A phenylalanine, the only aromatic residue in the binding site, sat among leucine, alanine and cysteine side chains on a helix of the target, a bacterial protein containing a HicB-like antitoxin domain. The site also took in nearby strands and several acidic residues.

Target sequence: MATKSYTAIVEREGSGYVALCPELDVASQGDTVESATANLKEAVELFLECADPAEVERRLHTEVFVTRFEAANG

Starting minibinder of 73 residues: SLREKFAKLAQKALGEDEEFRPILDKIKKFKTAEEAYDYVKEQYEKGKYGDRQIRVESLLNALEAFKNKEKKQ

Structure prediction before any mutation:
């Protein structure tokens, strides 16, 4: 089976972390960056398994770019 | 089963925080994704989760996709 790469954007939320897959708008959480990412992988796999294929195609952001920029204020 | 799968996804999205425990417990009782979707939509519209609202929104969106597949089957 072919696999696809997905993006995990992880940020601290209180004493834990939230992870977001921007390609599919699926989110997860965890006590560490690693566990939040593992939970996200599982959530994405469940979503892809159970979701209407038309919904997956409609939601899929096939080109996601993560960049950095500087702004005044700090 | 589909029930087991959407309950597992909900656990991964919402985690073990006490504020989400009622949602997770309730979701386990539903037989269809549509029932789960309707319940989570009601909880989301109450809007009391603050910074954690994105996790509830993600779950709601996933359940919508699951219920739409159910209706096509």

All structures and effects on binding described here came from computation, not experiment. The binder met the target through its first and fourth helices, and each variant was made from the template, the best design up to that point.

The first edit, L2S, replaced a leucine in binder helix 1 that rested against the target's Cys50. The variant ranked worse. Ser2 made no lasting contact, suggesting that nonpolar cover for the cysteine had been useful.

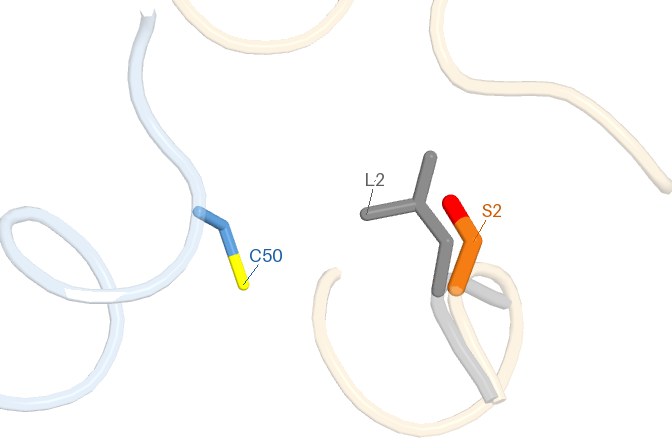
L2S beside target Cys50, with the old side chain in gray, the new one in orange and the target in blue. Dashes in these pictures mark polar contacts in a single prediction; the text goes by what most predictions agree on, which may be fewer bonds.

In helix 4, A65G removed a methyl group from a residue that touched target Phe47, Ala51 and Glu55 and shared a backbone hydrogen bond with Asp52. The edit was predicted to be tolerated but was not kept. Gly65 lost the packing and retained the bond, so the methyl appeared dispensable.

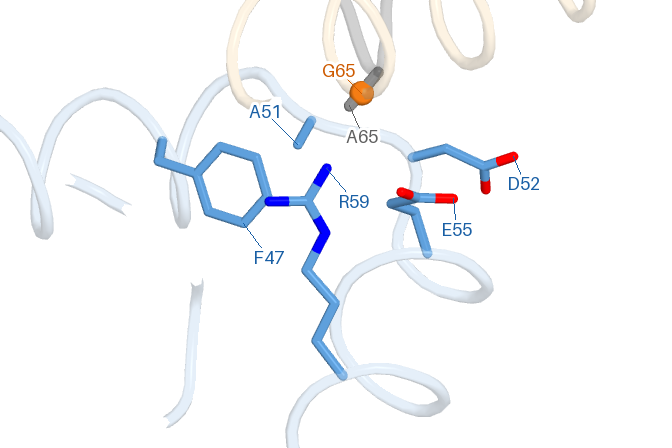
A65G with target Phe47, Ala51, Asp52 and Glu55.

S58W replaced a helix 4 serine that lay against target Ala27 and hydrogen-bonded to its backbone. This was computed to be unfavorable. Trp58 reached target Leu20 as well as Ala27, but the bond disappeared, and binder Leu9 and Arg55 lost packing. The large indole may have disturbed how the helices sat.

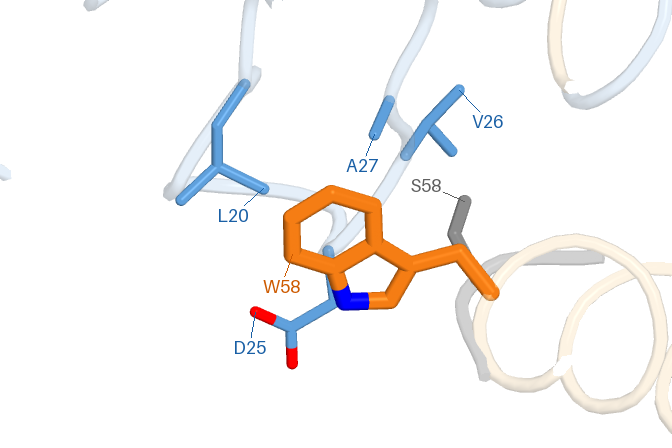
S58W with target Leu20, Asp25, Val26 and Ala27.

Y49F, in a binder loop, was paired with Q53E in helix 4; neither original residue had a stable target contact. The pair ranked worse. The new residues also stayed clear of the target, leaving the result unexplained.

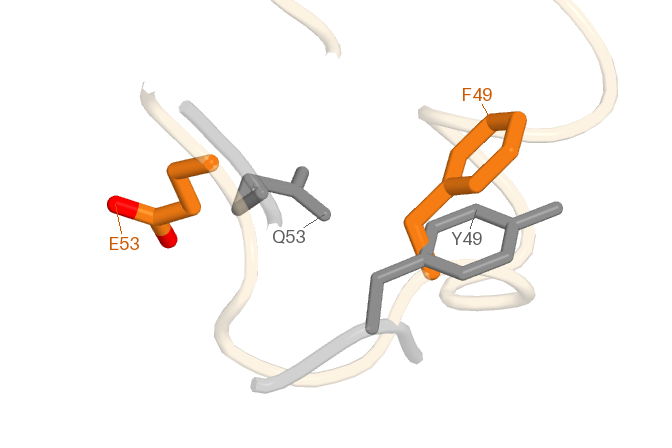
Y49F and Q53E, with no target residue near enough to draw.

K12L changed a helix 1 lysine that formed a salt bridge with target Glu42, hydrogen-bonded to Asn39 and held Gln29 through its backbone. Predicted to be advantageous, this variant became the template. Leu12 kept the Gln29 bonds and lay against target Asn39, Glu42 and now Ala43. Nonpolar packing on that helix was probably worth more than the lysine's polar links, which had to compete with water.

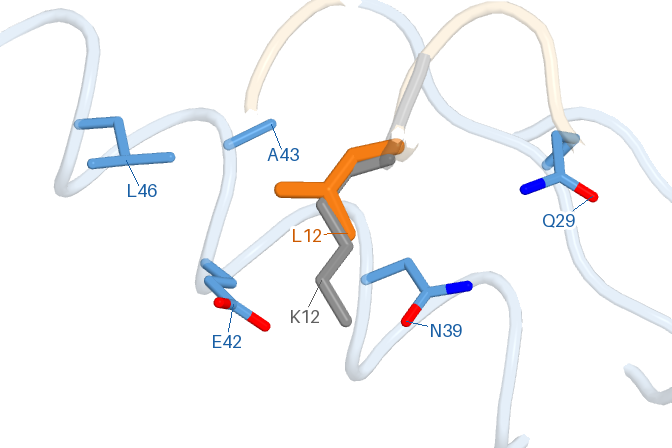
K12L with target Gln29, Asn39, Glu42 and Ala43.

The loop edit D51P replaced a binder aspartate that only grazed target Glu13. The ranking hardly moved, and the template stood. Proline was just as peripheral.

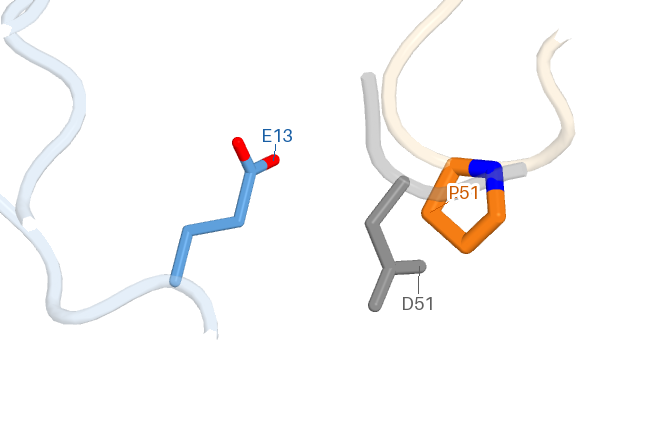
D51P near target Glu13.

L9A shortened a helix 1 leucine that touched target Ala43. It was predicted to be tolerated, without being adopted. Ala9 merely brushed target Leu46, and helix 1 traded several contacts; a new salt bridge from binder Lys8 to target Glu42 may have offset the losses.

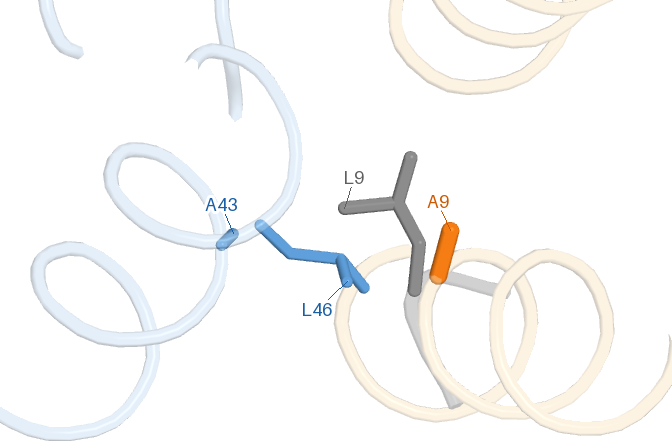
L9A with target Ala43 and Leu46.

In helix 4, N61S replaced an asparagine whose backbone hydrogen-bonded to target Arg59. The variant ranked better and was carried forward. Ser61 preserved that bond and added side-chain bonds to target Asp25 and Arg59. Its short hydroxyl apparently suited this charged pair, outweighing the loss of a salt bridge between binder Glu64 and target Arg59.

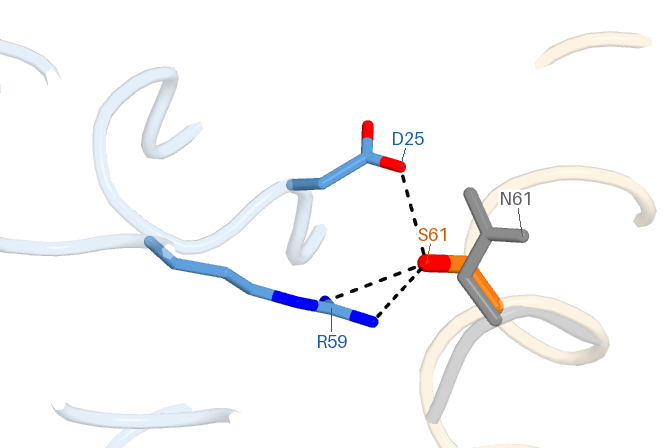
N61S with target Asp25 and Arg59.

R55N removed a helix 4 arginine that paired with target Glu13 and leaned on Val18 and Gln29. The computed effect was neutral, and arginine was retained. Asn55 instead hydrogen-bonded to the backbone of target Ser28, perhaps an even exchange.

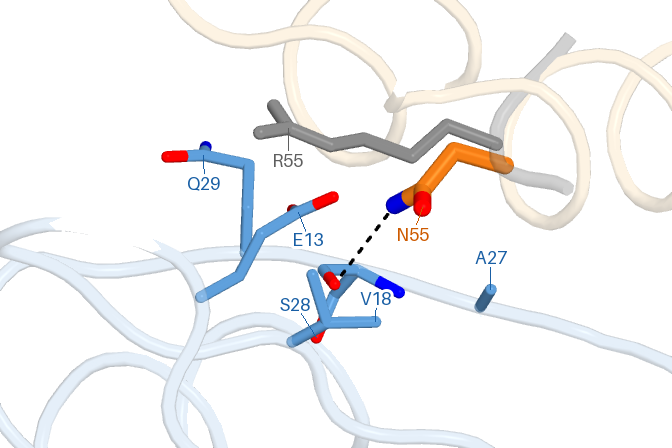
R55N with target Glu13, Val18, Ser28 and Gln29.

L9A was then made on the Ser61 template, where the leucine still touched target Ala43. Here it was predicted to be damaging. As before, Ala9 scarcely reached target Leu46, and helix 1 lost contacts with target Cys50, Glu49 and Gln29. This time binder Lys8 gained no salt bridge, which might explain the difference.

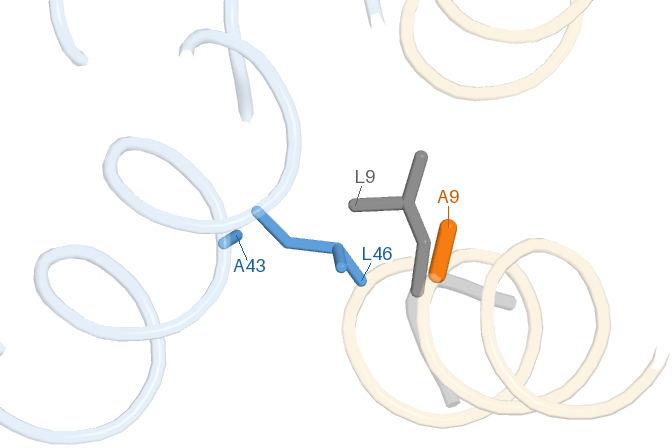
L9A shown against target Ala43 and Leu46.

K69I replaced a helix 4 lysine that hydrogen-bonded to the backbone of target Glu49 and lay along the loop residues Ala51 and Asp52. The variant ranked worse. Ile69 touched only Asp52, so the shorter, branched side chain probably covered too little of the loop.

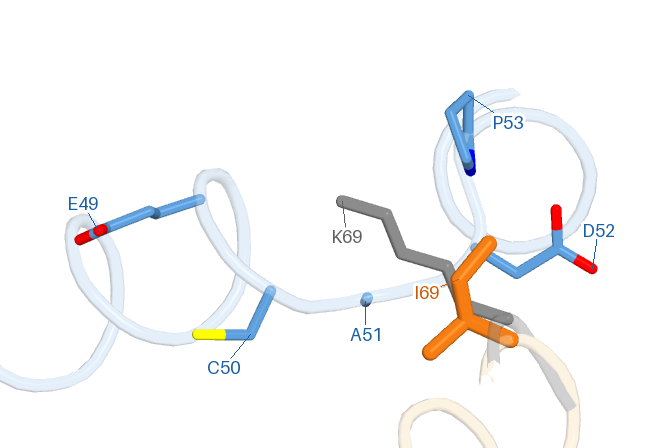
K69I with target Glu49, Ala51 and Asp52.

Near the binder's C-terminus, K72L removed a lysine that packed and formed a salt bridge with target Asp52. The edit was predicted to be tolerated, and the template was unchanged. Leu72 made almost no contact, implying that this ion pair contributed little.

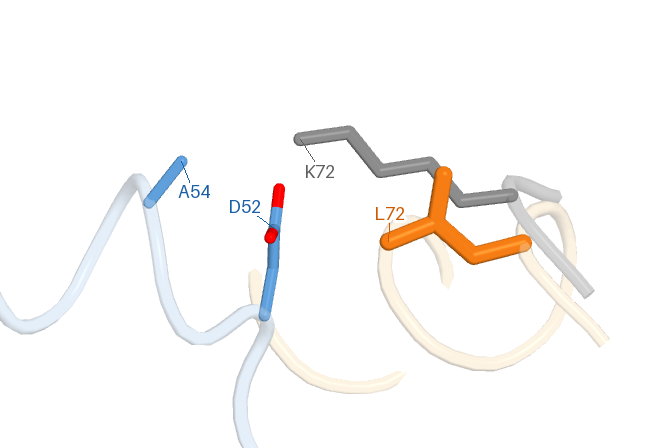
K72L with target Asp52 and Ala54.

A65G and K69W were made together, changing the alanine that touched target Phe47, Ala51 and Glu55 and the lysine that contacted Glu49, Ala51 and Asp52. The combination was computed to be favorable and became the template. Gly65 kept its backbone bond to Asp52, while Trp69 spread across target Cys50, Ala51, Asp52 and Pro53. A broad ring plausibly suited this stretch, although this variant alone could not separate the two edits.

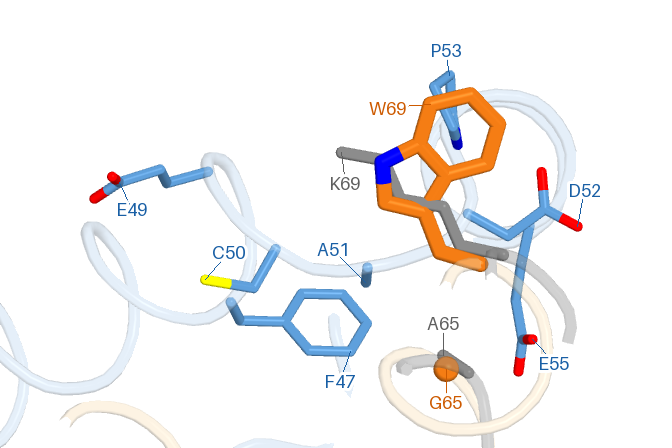
A65G and K69W with target Phe47, Cys50, Ala51, Asp52 and Pro53.

L12M exchanged the leucine that held target Gln29 by its backbone and touched Asn39, Glu42 and Ala43. The variant ranked far worse. Met12 had the same partners, while binder Leu9 shifted from target Ala43 to Leu46. Methionine's flexibility may have carried a cost, but the contacts did not explain so large a drop.

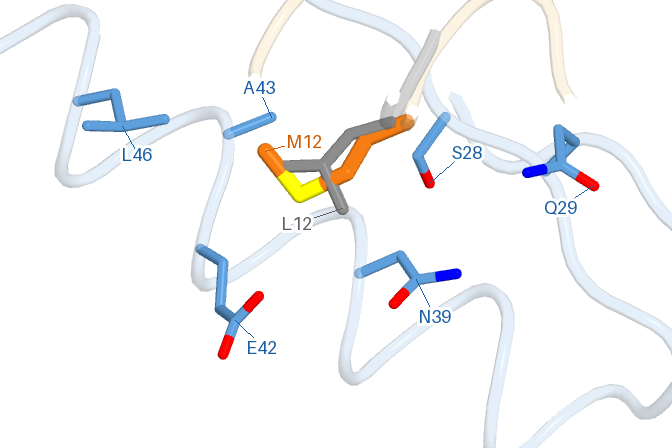
L12M with target Gln29, Asn39, Glu42 and Ala43.

G65Y and N68R replaced the glycine bonded to the backbone of target Asp52 and a helix 4 asparagine that skimmed the same residue. Together they were computed to be unfavorable. Tyr65 lost the backbone bond, touched target Phe47, Ala51 and Glu55, and hydrogen-bonded to Arg59. Arg68 paired with Glu55 but came near the like charge of Arg59, and binder Ser61 lost its hydrogen bonds. Either edit could have upset that polar network.

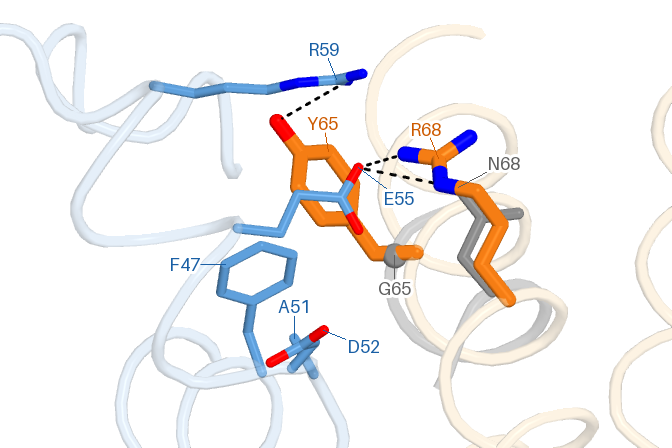
G65Y and N68R with target Phe47, Asp52, Glu55 and Arg59.

G65A restored alanine where glycine offered only its backbone bond to target Asp52. The variant ranked about the same, so glycine stayed. Ala65 kept the bond and regained contact with target Phe47 and Ala51. Since the two residues again seemed interchangeable, Trp69 was the likely source of the earlier paired gain.

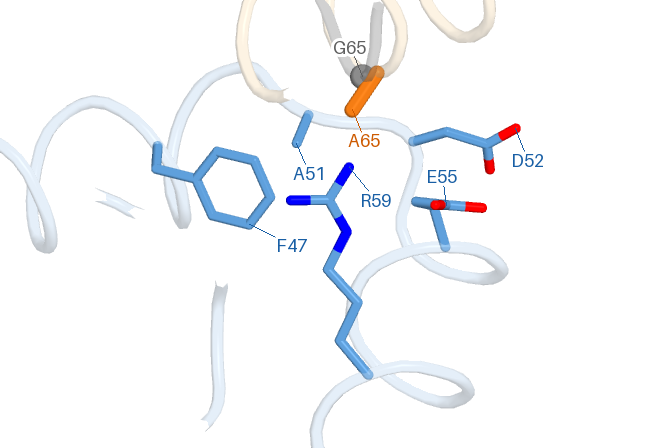
G65A with target Phe47, Ala51 and Asp52.

A62W enlarged a helix 4 alanine that sat against target Phe47. The edit was predicted to be damaging. Trp62 found no additional partner, and binder Gly65 lost its bond to target Asp52, as though the bulk had wedged the helix away.

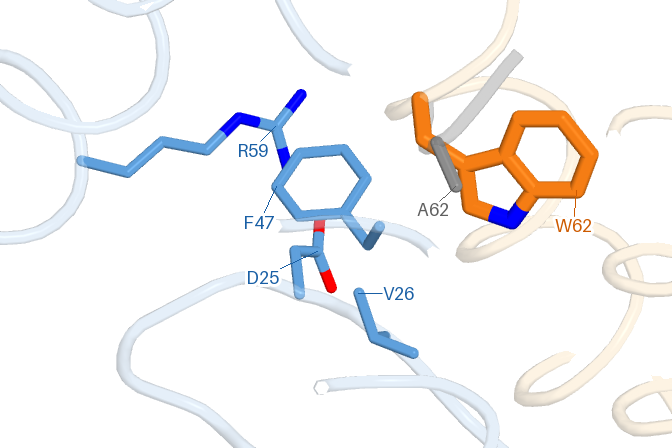
A62W with target Asp25, Val26, Phe47 and Arg59.

G65P put proline in place of the glycine bonded to target Asp52. It was computed to be strongly unfavorable. Pro65 touched target Phe47, Ala51, Glu55 and Arg59, but the backbone bond vanished and binder Trp69 slipped off target Cys50 and Ala51. Lacking an amide hydrogen, proline probably distorted helix 4.

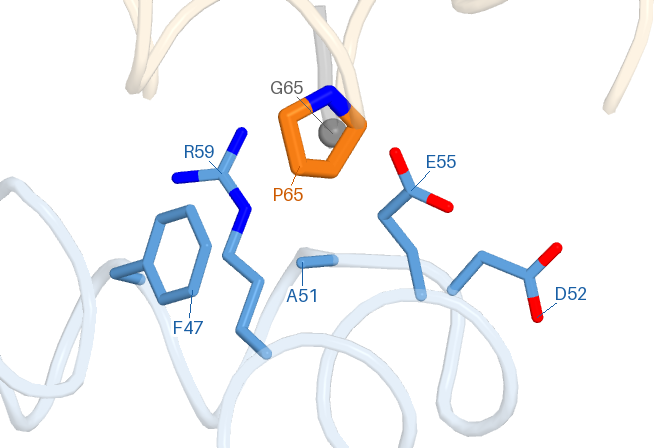
G65P with target Phe47, Ala51, Asp52, Glu55 and Arg59.

S58H replaced the serine that, in this template, simply rested on target Ala27. The variant ranked better and was kept. His58 contacted both Leu20 and Ala27 on the target's strands, and binder Arg52 gained a salt bridge with target Glu13. The smaller ring seemed to reach Leu20 with less disruption than tryptophan, although the two were tried on different templates.

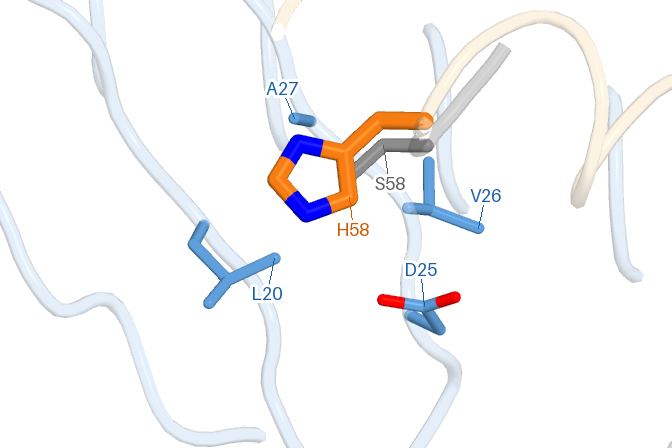
S58H with target Leu20, Asp25, Val26 and Ala27.

That variant, carrying K12L, S58H, N61S, A65G and K69W, was the best overall. It ranked far better than the starting design, and its interface was predicted with confidence.

Final sequence: SLREKFAKLAQLALGEDEEFRPILDKIKKFKTAEEAYDYVKEQYEKGKYGDRQIRVEHLLSALEGFKNWEKKQ

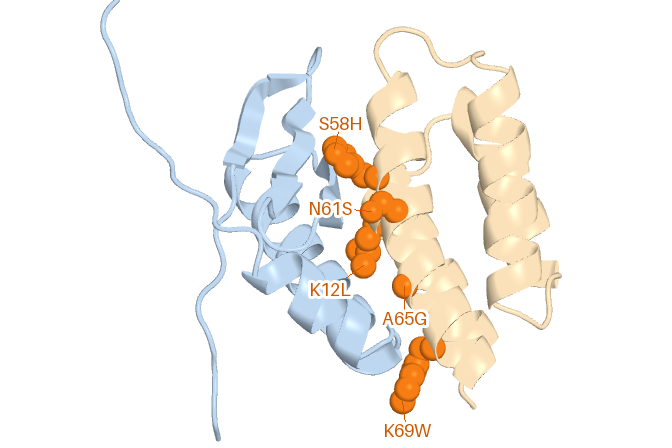
The final complex, with the target in pale blue, the binder in pale orange and the side chains that differ from the start as orange spheres.

Against this target, the predictions favored leucines at binder positions 2, 9 and 12, covering the helix from target Asn39 to Cys50, although the need for Leu9 depended on the template. In helix 4 they favored a modest ring at 58 over target Leu20 and Ala27, a small hydroxyl at 61 for Asp25 and Arg59, and a broad aromatic at 69 across Cys50 to Pro53. Target Phe47 was best met by small residues at 62 and 65 beside binder Phe66, preserving the backbone bond to target Asp52. The salt bridges from binder positions 55 and 72 were individually replaceable. The predictions argued against serine at 2, tryptophan at 58 or 62, isoleucine at 69, tyrosine at 65 combined with arginine at 68, and, most strongly, methionine at 12 or proline at 65.